Swapping side chains in a nanobody against a Microbacterium HIT family protein

The starting design is a 115-residue nanobody, modelled with its three binding loops (CDR1, CDR2 and CDR3) and part of its framework against a HIT family protein from Microbacterium. All structures and binding outcomes here are computed predictions, not laboratory measurements.

Target sequence: MCADAHLPENEHSTLFATTATSYVRLARNQEHPGYCLVILREHVTDMTSLNPDHLARFWADVQLAGRAIGEAFHPKKVDYLVMGHRMPHLHCHLLPQHANDDPHRNVNIADGPTYLVPDAFDDAVAALTRAWASATATS

Starting nanobody: QVQLQESGGGLVQPGGSLRLSCAASGSSISGYLMGWYRQPPGKQREWVATIDPDGIINYADSVKGRFAISRDNAKNTVYLQMNDLKPEDTAVYYCNAFRAGRHSWGQGTQVTVSS

Backbone model:
Amino acid sequence: MCADAHLPENEHSTLFATTATSYVRLARNQEHPGYCLVILREHVTDMTSLNPDHLARFWADVQLAGRAIGEAFHPKKVDYLVMGHRMPHLHCHLLPQHANDDPHRNVNIADGPTYLVPDAFDDAVAALTRAWASATATS
Amino acid sequence: QVQLQESGGGLVQPGGSLRLSCAASGSSISGYLMGWYRQPPGKQREWVATIDPDGIINYADSVKGRFAISRDNAKNTVYLQMNDLKPEDTAVYYCNAFRAGRHSWGQGTQVTVSS
């Protein structure tokens, strides 16, 4: 679904922030509350082909997304996964682990799906939008 | 709440040009993802173009190279320059503002491309 990463909504996620480098989106699957994606705007399939400045900007955006998740959802930890075999466009999954999760079970992007009711999902998007603004102000 | 009003629609011959305007009120558009959508006769509304707060633009393949979206934050206005118009561009064109998961829509303006 990386071709639709610039749109307000697509089947998989809703946009809540952009930077010059990345799209930042809340996943519809909220099995792990706060699950987000950071998607590089430029179509690049492998991070080793990015020049160092580009790579640094992408990971700075991932860091800001992690801060926004922390503020909005208060997870114990966020797992950061870059995969891309089936969706080769560079993106990072941010999968929160919460206090009531089993600490002996790995968080997986295939977990769920669990969908929030529309009002709860919209509230989460609004909270992340505010948290993103706060996180960028302190950088 | 941002409120949007489109203008500039009309009847134009194939190959012609038209410029749509979207005037916003109630809030500044500077933090919004602004966009144009269209609804052809008897079809679902479809995305045409977006311009984000950083000025990054995306177009639907069907309009790439012919249409140009722009924004003027000082005038609180978004534009769609449409060149080389074709009969399949006939639609009601809608302005959209998106932020924090919420859409605001204009009323739409009719564009008709016919001989």
């Amino acid at each position: 679904m990386c071709a639709d990463a610039h749109l307000p909504e697509n089947e998989h996620s809703t946009l809540f922030a952009t930077t010059a480098t990345s799209y930042v989106r809340l996943a519809r699957n909220q099995e792990h509350p706060g699950y987000c994606l950071v998607i590089l705007r430029e179509h690049v399939t492998d991070m080793t082909s990015l020049n160092p400045d580009h790579l640094a900007r992408f990971w700075a955006d991932v860091q800001l997304a992690g801060r926004a998740i922390g503020e909005a959802f208060h997870p114990k930890k966020v797992d950061y996964l870059v995969m891309g075999h089936r969706m080769p466009h560079l993106h990072c999954h941010l999968l929160p682990q919460h206090a009531n999760d089993d600490p002996h079970r790995n968080v997986n992007i295939a977990d769920g799906p669990t969908y929030l009711v529309p009002d709860a999902f919209d509230d989460a998007v609004a909270a992340l939008t505010r948290a993103w603004a706060s996180a960028t102000a302190t950088s | 709440q941002v409120q949007l009003q489109e203008s500039g629609g009309g009847l134009v011959q194939p190959g012609g040009s038209l410029r749509l305007s979207c005037a916003a009120s109630g809030s500044s558009i500077s933090g919004y993802l602004m966009g144009w959508y269209r609804q052809p006769p008897g079809k679902q509304r479809e995305w045409v173009a977006t311009i984000d707060p950083d000025g990054i633009i995306n177009y639907a393949d069907s309009v790439k190279g012919r249409f140009a979206i722009s924004r003027d934050n000082a005038k609180n206005t978004v534009y769609l320059q449409m060149n080389d118009l074709k009969p399949e561009d006939t639609a009601v064109y809608y302005c959209n503002a998106f932020r924090a998961g919420r859409h605001s829509w204009g009323q739409g303006t009719q564009v008709t491309v016919s001989s």

Residues are numbered sequentially along each chain, not by an antibody scheme. The binder's Leu33, Trp47, Asn58, Phe98 and His103 gather around a target loop running from His6 to Glu9. In CDR2, Asp52 and Ile56 meet the target's Arg41 and Asp54 lies against its Thr19, while Ala100 in CDR3 reaches a target helix at Thr129. Each mutant is made from the best design so far, the incumbent, and compared with it.

What does N58A/G101L do to the starting design?

Prediction: The mutant scores far below the start, which remains the incumbent. Binder Asn58 rests against the target's His6 and hydrogen-bonds to its Tyr23, a bond alanine cannot make. Leucine adds bulk in CDR3 where Gly101 only grazes target Glu9 and Val125. No reliable bound structure emerges, and either swap could be responsible.

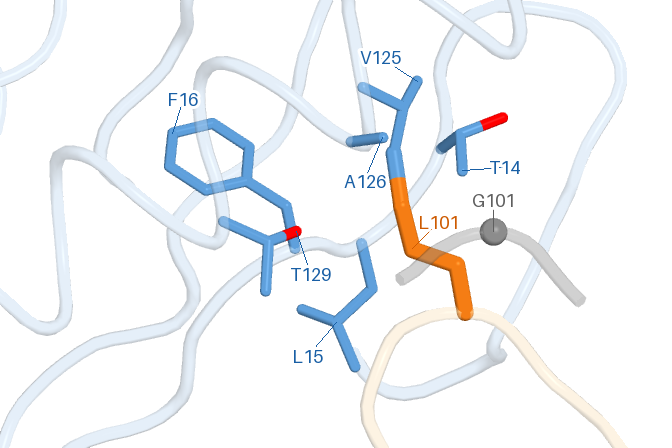
G101L is shown near target Thr14, Leu15 and Val125, with the old side chain in gray, the new one in orange and target residues in blue. Here and below, any dashes link polar atoms that lie close in one sampled model; the text counts only contacts that most of the models share.

How does T50S/A100G fare?

Prediction: It scores above the start and becomes the incumbent. Each swap removes a methyl group. Binder position 50, in CDR2, brushes the target's His6 both before and after. Where Ala100 leans on target Thr129, glycine only skims Val125, Ala126 and Thr129. The extra room or backbone freedom may help CDR3 settle beside the helix, though the two swaps cannot be credited separately.

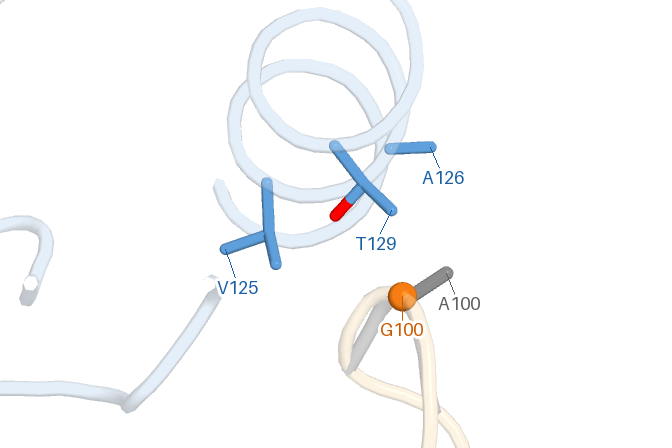
A100G is shown beside target Val125, Ala126 and Thr129.

What about S30A, in CDR1?

Prediction: This one scores about level with the incumbent, and Ser30 stays. Neither serine nor alanine keeps any lasting contact with the target here, which probably explains why losing the hydroxyl matters so little.

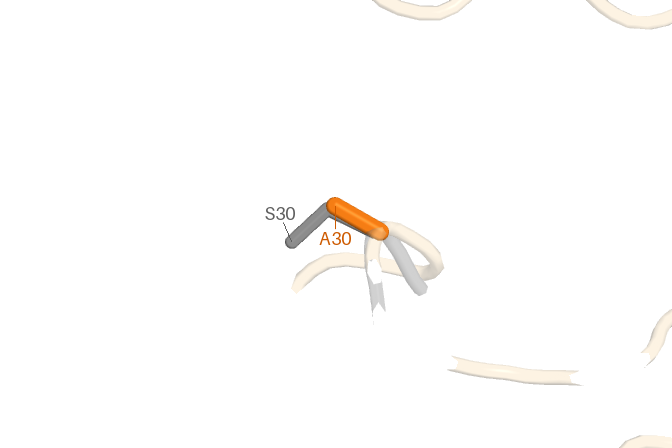
S30A is shown with no target residue near enough to draw.

What happens with F98H, in CDR3?

Prediction: The swap puts the design far below the incumbent. Binder Phe98 lies against the target's Pro8 and Leu15, both nonpolar, whereas the histidine mutant cannot be placed on the target with confidence. Histidine keeps a flat ring but is smaller and more polar, suggesting that this patch needs a hydrophobic partner.

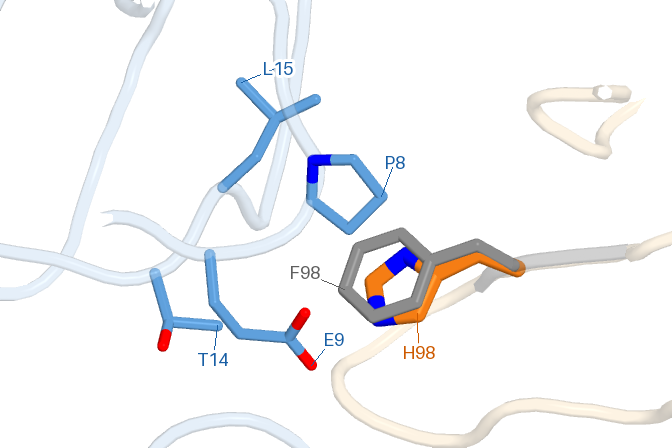
F98H is laid onto the earlier design's pose, among target Pro8, Glu9, Thr14 and Leu15.

How does I56N/G100M compare?

Prediction: It scores far below the incumbent, with no dependable binding arrangement. Asparagine replaces the hydrocarbon surface that binder Ile56 lays against target Arg41, and methionine puts a long side chain where Gly100 just meets the target helix. Lost packing, crowding or both could account for the drop.

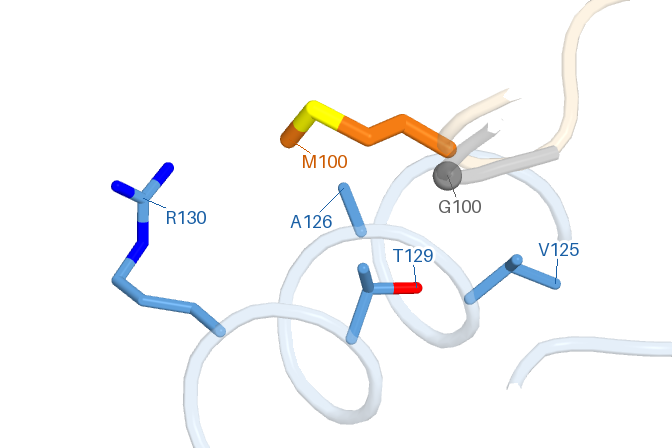
G100M appears with target Val125, Ala126, Thr129 and Arg130.

What is the effect of L33V/G101F?

Prediction: The pair lands far below the incumbent. Leu33, in the binder's CDR1, sits against target Pro8, which the shorter valine may not reach. Phenylalanine adds a large ring where Gly101 lightly touches target Val125. The mutant's placement is uncertain, so both explanations remain inferences.

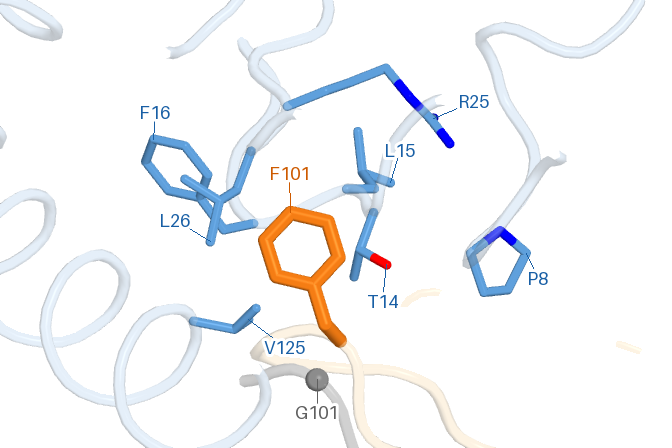
G101F is overlaid on the earlier design's pose, near target Pro8, Leu15, Phe16 and Val125.

Where does I56L/G101R come out?

Prediction: It too scores far below the incumbent and yields no trustworthy complex. Leucine keeps binder position 56 hydrophobic but changes the shape offered to target Arg41, while arginine brings length and charge near target Val125. Three different replacements of Gly101 now accompany large drops. That hints at a need for glycine's small size or flexibility, but each comes with a second swap.

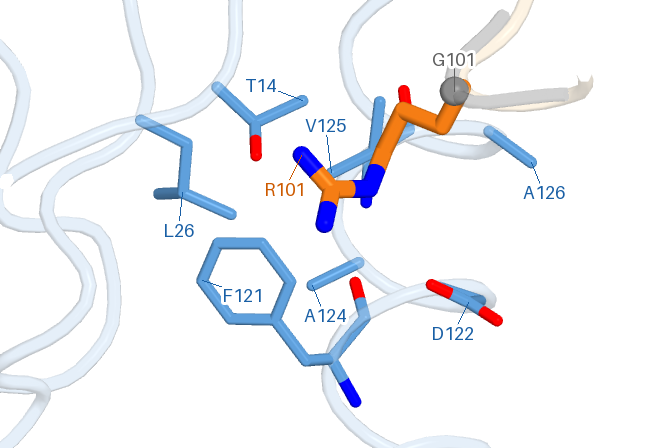
G101R is set onto the earlier design's pose, near target Thr14, Phe121, Asp122 and Val125.

What follows from P53N/G100S?

Prediction: The result is far below the incumbent. Binder Pro53 makes only glancing contact with target Thr18, as Gly100 does with the helix, and the mutant's own contacts cannot be read reliably. Such light contacts explain little. Proline restricts a backbone and glycine frees it, so either swap may alter the shape of its loop.

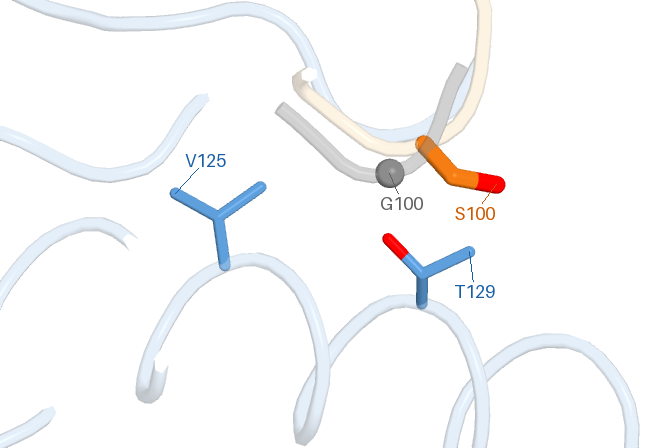
G100S is drawn next to target Val125 and Thr129.

What does G31L/I57P bring?

Prediction: The mutant scores above the incumbent, and both swaps are carried forward. Neither binder position, 31 in CDR1 or 57 in CDR2, holds a steady contact with the target before or after. Elsewhere, binder Arg99 now rests on target Thr129. Proline may stiffen CDR2, or leucine may restrain CDR1, but the local contacts do not explain the gain.

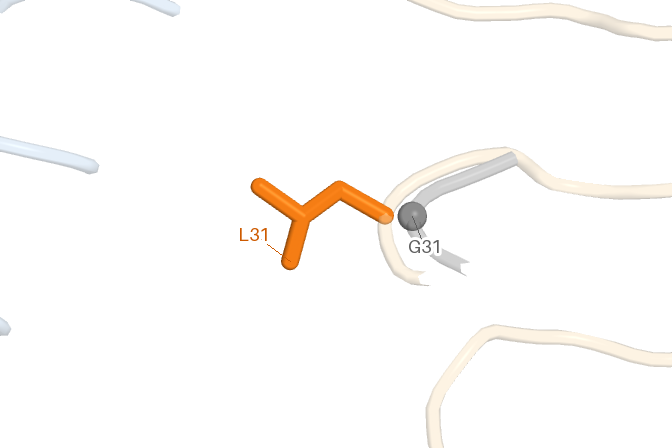
G31L is shown, with no target residue within drawing distance.

How does the design respond to L33F/D52Y?

Prediction: It falls far below the incumbent and has no convincing bound position. Tyrosine removes the negative charge that binder Asp52 uses in a salt bridge with target Arg41. Phenylalanine enlarges the side chain facing target Pro8. Either change could disturb the fit, and this pair cannot tell them apart.

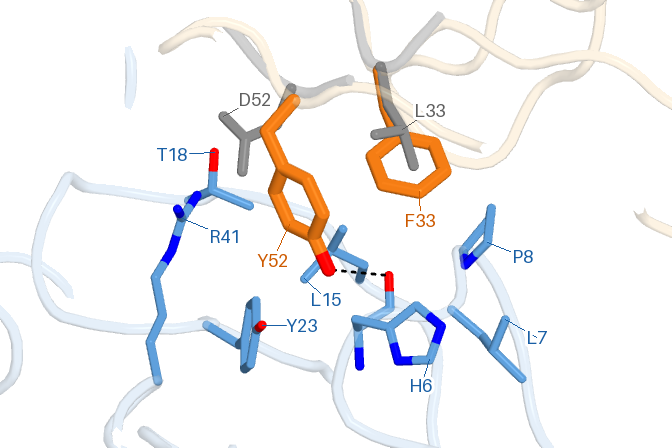
L33F/D52Y is shown with target residues including Pro8, Leu15, Thr18 and Arg41.

And S50F/G100L?

Prediction: This mutant scores far below the incumbent. Binder Ser50 just reaches target His6, and Gly100 skims the target helix between Asp122 and Thr129. Both become bulky and hydrophobic, so crowding is plausible, although the modelled complex is too uncertain to show it.

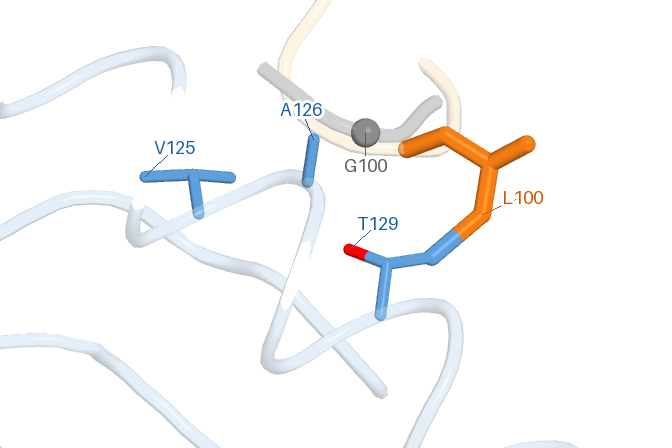
G100L appears beside target Val125, Ala126 and Thr129.

What comes of N58Y/R99H?

Prediction: It scores below the incumbent. Binder Asn58 at this stage lies against target His6; tyrosine keeps that contact, presses on target Tyr23 and hydrogen-bonds to both Tyr23 and Arg41. His99 meets target Thr129 as Arg99 does. However, binder Asp54 loses its packing with target Thr19, and Ile56 its packing with Arg41. The larger tyrosine may gain its contacts at its neighbours' expense, though the swap at 99 could also contribute.

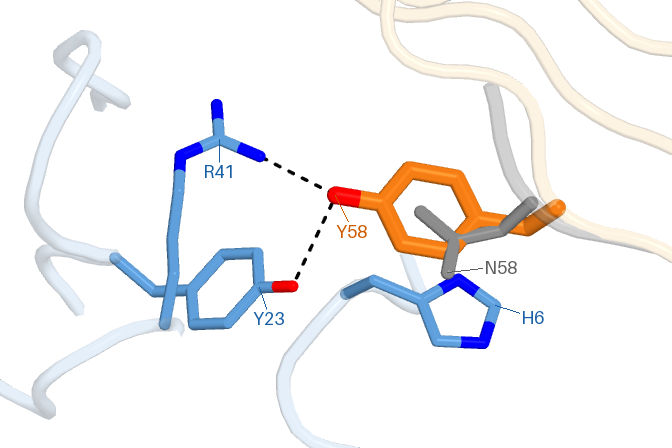
N58Y is drawn with target His6, Tyr23 and Arg41.

What does D54Q change in CDR2?

Prediction: The swap lifts the design above the incumbent and is kept. Binder Asp54 lies against target Thr19 and by now forms a salt bridge with Arg41. Glutamine gives up the charge but hydrogen-bonds to Arg41 and to target Thr18, including its backbone, while fitting against both threonines. Its longer reach and its amide, which can both donate and accept hydrogen bonds, appear to suit this polar patch.

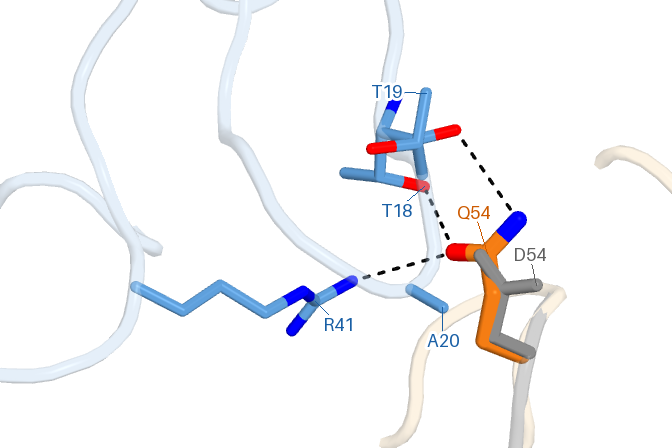
D54Q is shown among target Thr18, Thr19, Ala20 and Arg41.

How does L33F do by itself?

Prediction: Alone, it scores far below the incumbent. The ring keeps leucine's contact with target Pro8 and adds Leu15. Meanwhile binder Phe98 gains packing against target Glu9, and binder His103 loses it. The extra bulk seems to rearrange how CDR3 meets the target loop, at a cost that the added contacts do not repay.

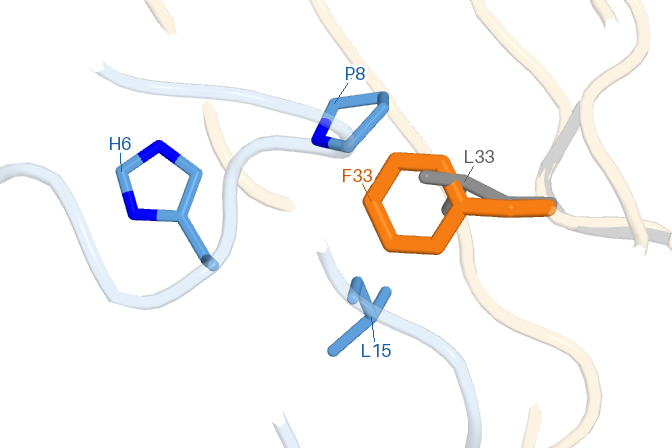
L33F appears with target His6, Pro8 and Leu15.

What happens when the swaps are L33V/F98W?

Prediction: Together they score far below the incumbent. Binder Val33 loses leucine's hold on target Pro8 and only grazes Leu15. Trp98 covers target Pro8, Glu9 and Thr14, with a hydrogen bond to the backbone of Leu15 in place of phenylalanine's packing on that residue. Binder His103 again loses its packing against Glu9. Shrinking one side chain apparently does not compensate for enlarging the other.

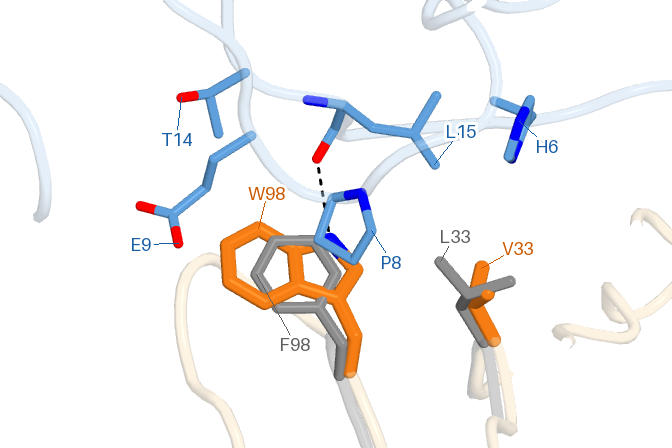
L33V/F98W is drawn with target His6, Pro8, Glu9, Thr14 and Leu15.

Where does S50Y leave the design?

Prediction: It ends up below the incumbent. Binder Ser50 scarcely touches target His6, whereas tyrosine reaches across to lie on Leu7 and Pro8. The added contacts do not explain the decline, but a preference for a small residue here would agree with the earlier mutants containing T50S and S50F.

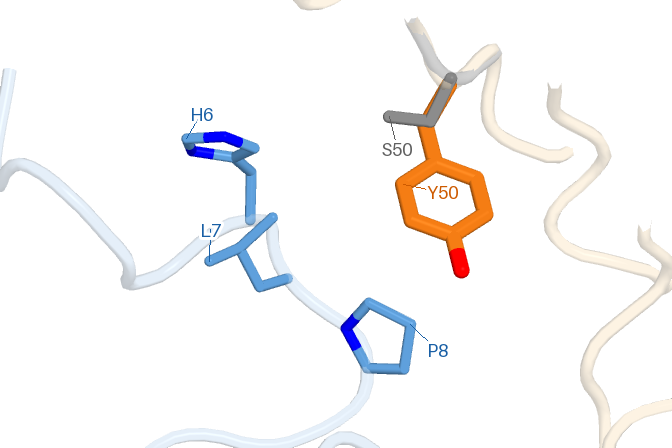
S50Y is shown beside target His6, Leu7 and Pro8.

What is the result of D52A?

Prediction: The mutant scores far below the incumbent. The salt bridge from binder Asp52 to target Arg41 disappears, leaving alanine in faint contact with target Thr18. Binder Gln54 also loses its hydrogen bond to Arg41. This suggests that the aspartate both pairs with the arginine's charge and positions it for a second partner.

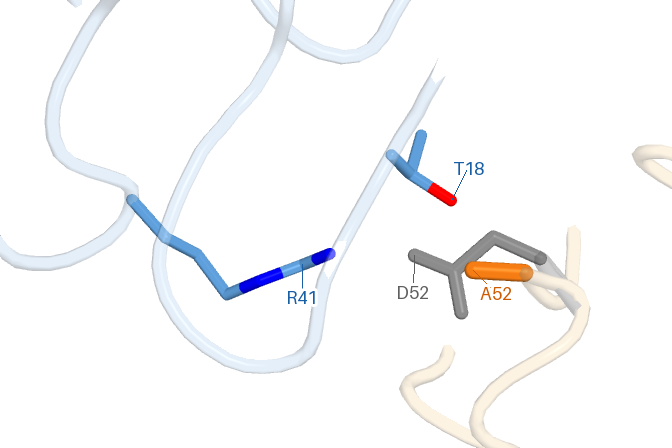
D52A appears with target Thr18 and Arg41.

How does G100S/H103Q turn out?

Prediction: It comes in far below the incumbent. Binder Ser100 presses on target Thr129, where glycine only skims the helix. His103 lies against target Pro8 and Glu9 and hydrogen-bonds to Glu9, but glutamine retains just a light touch on Pro8. Losing that grip is a plausible cause, although G100S also appears in an earlier large drop and may share the responsibility.

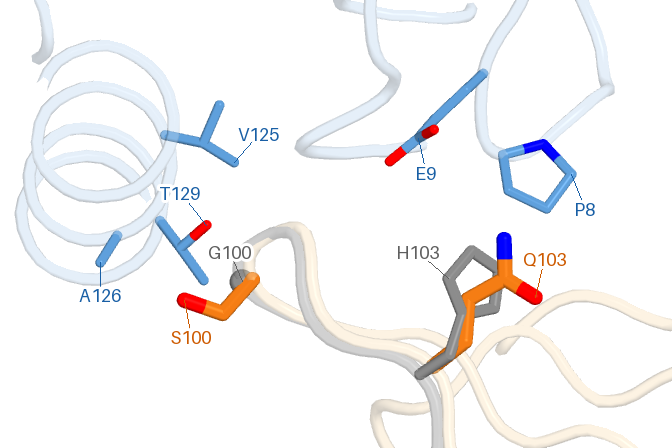
G100S/H103Q is shown with target Pro8, Glu9, Val125, Ala126 and Thr129.

The best design overall carries G31L/T50S/D54Q/I57P/A100G. It scores far above the start, and its interface is predicted with confidence.

Final nanobody: QVQLQESGGGLVQPGGSLRLSCAASGSSISLYLMGWYRQPPGKQREWVASIDPQGIPNYADSVKGRFAISRDNAKNTVYLQMNDLKPEDTAVYYCNAFRGGRHSWGQGTQVTVSS

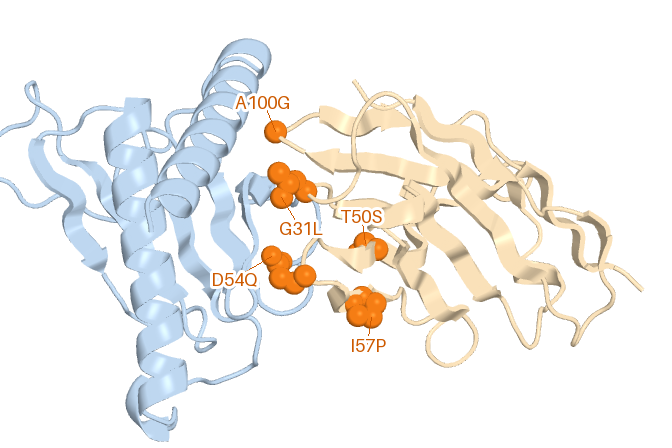
The whole final complex is shown with the target in pale blue, the binder in pale orange and the side chains that differ from the start as orange spheres.

The predictions favor a binder that fits closely around the target's His6 to Glu9 loop. That means a medium-sized hydrophobic leucine at binder position 33 against Pro8, a nonpolar phenylalanine ring at 98 against Pro8 and Leu15, and probably a histidine at 103 to hydrogen-bond with Glu9. Binder Asn58 and the untested Trp47 complete this face.

Around target Arg41, they favor a negative charge at binder position 52, supported by Ile56, and a glutamine at 54 that links Arg41 with target Thr18. Beside the target helix, where binder Arg99 meets Thr129, they lean toward glycines at 100 and 101, though that evidence comes entirely from paired swaps. Binder Leu31 and Pro57 are favored as a pair, apparently through an indirect effect.

The changes to avoid, on these predictions, are removing the binder's charge at 52, putting a polar ring at 98, placing aromatic bulk at 33 or 50, and probably adding side chains at 100 or 101. A larger residue can touch more of this target and still lower the predicted binding, often while its neighbours lose contacts of their own.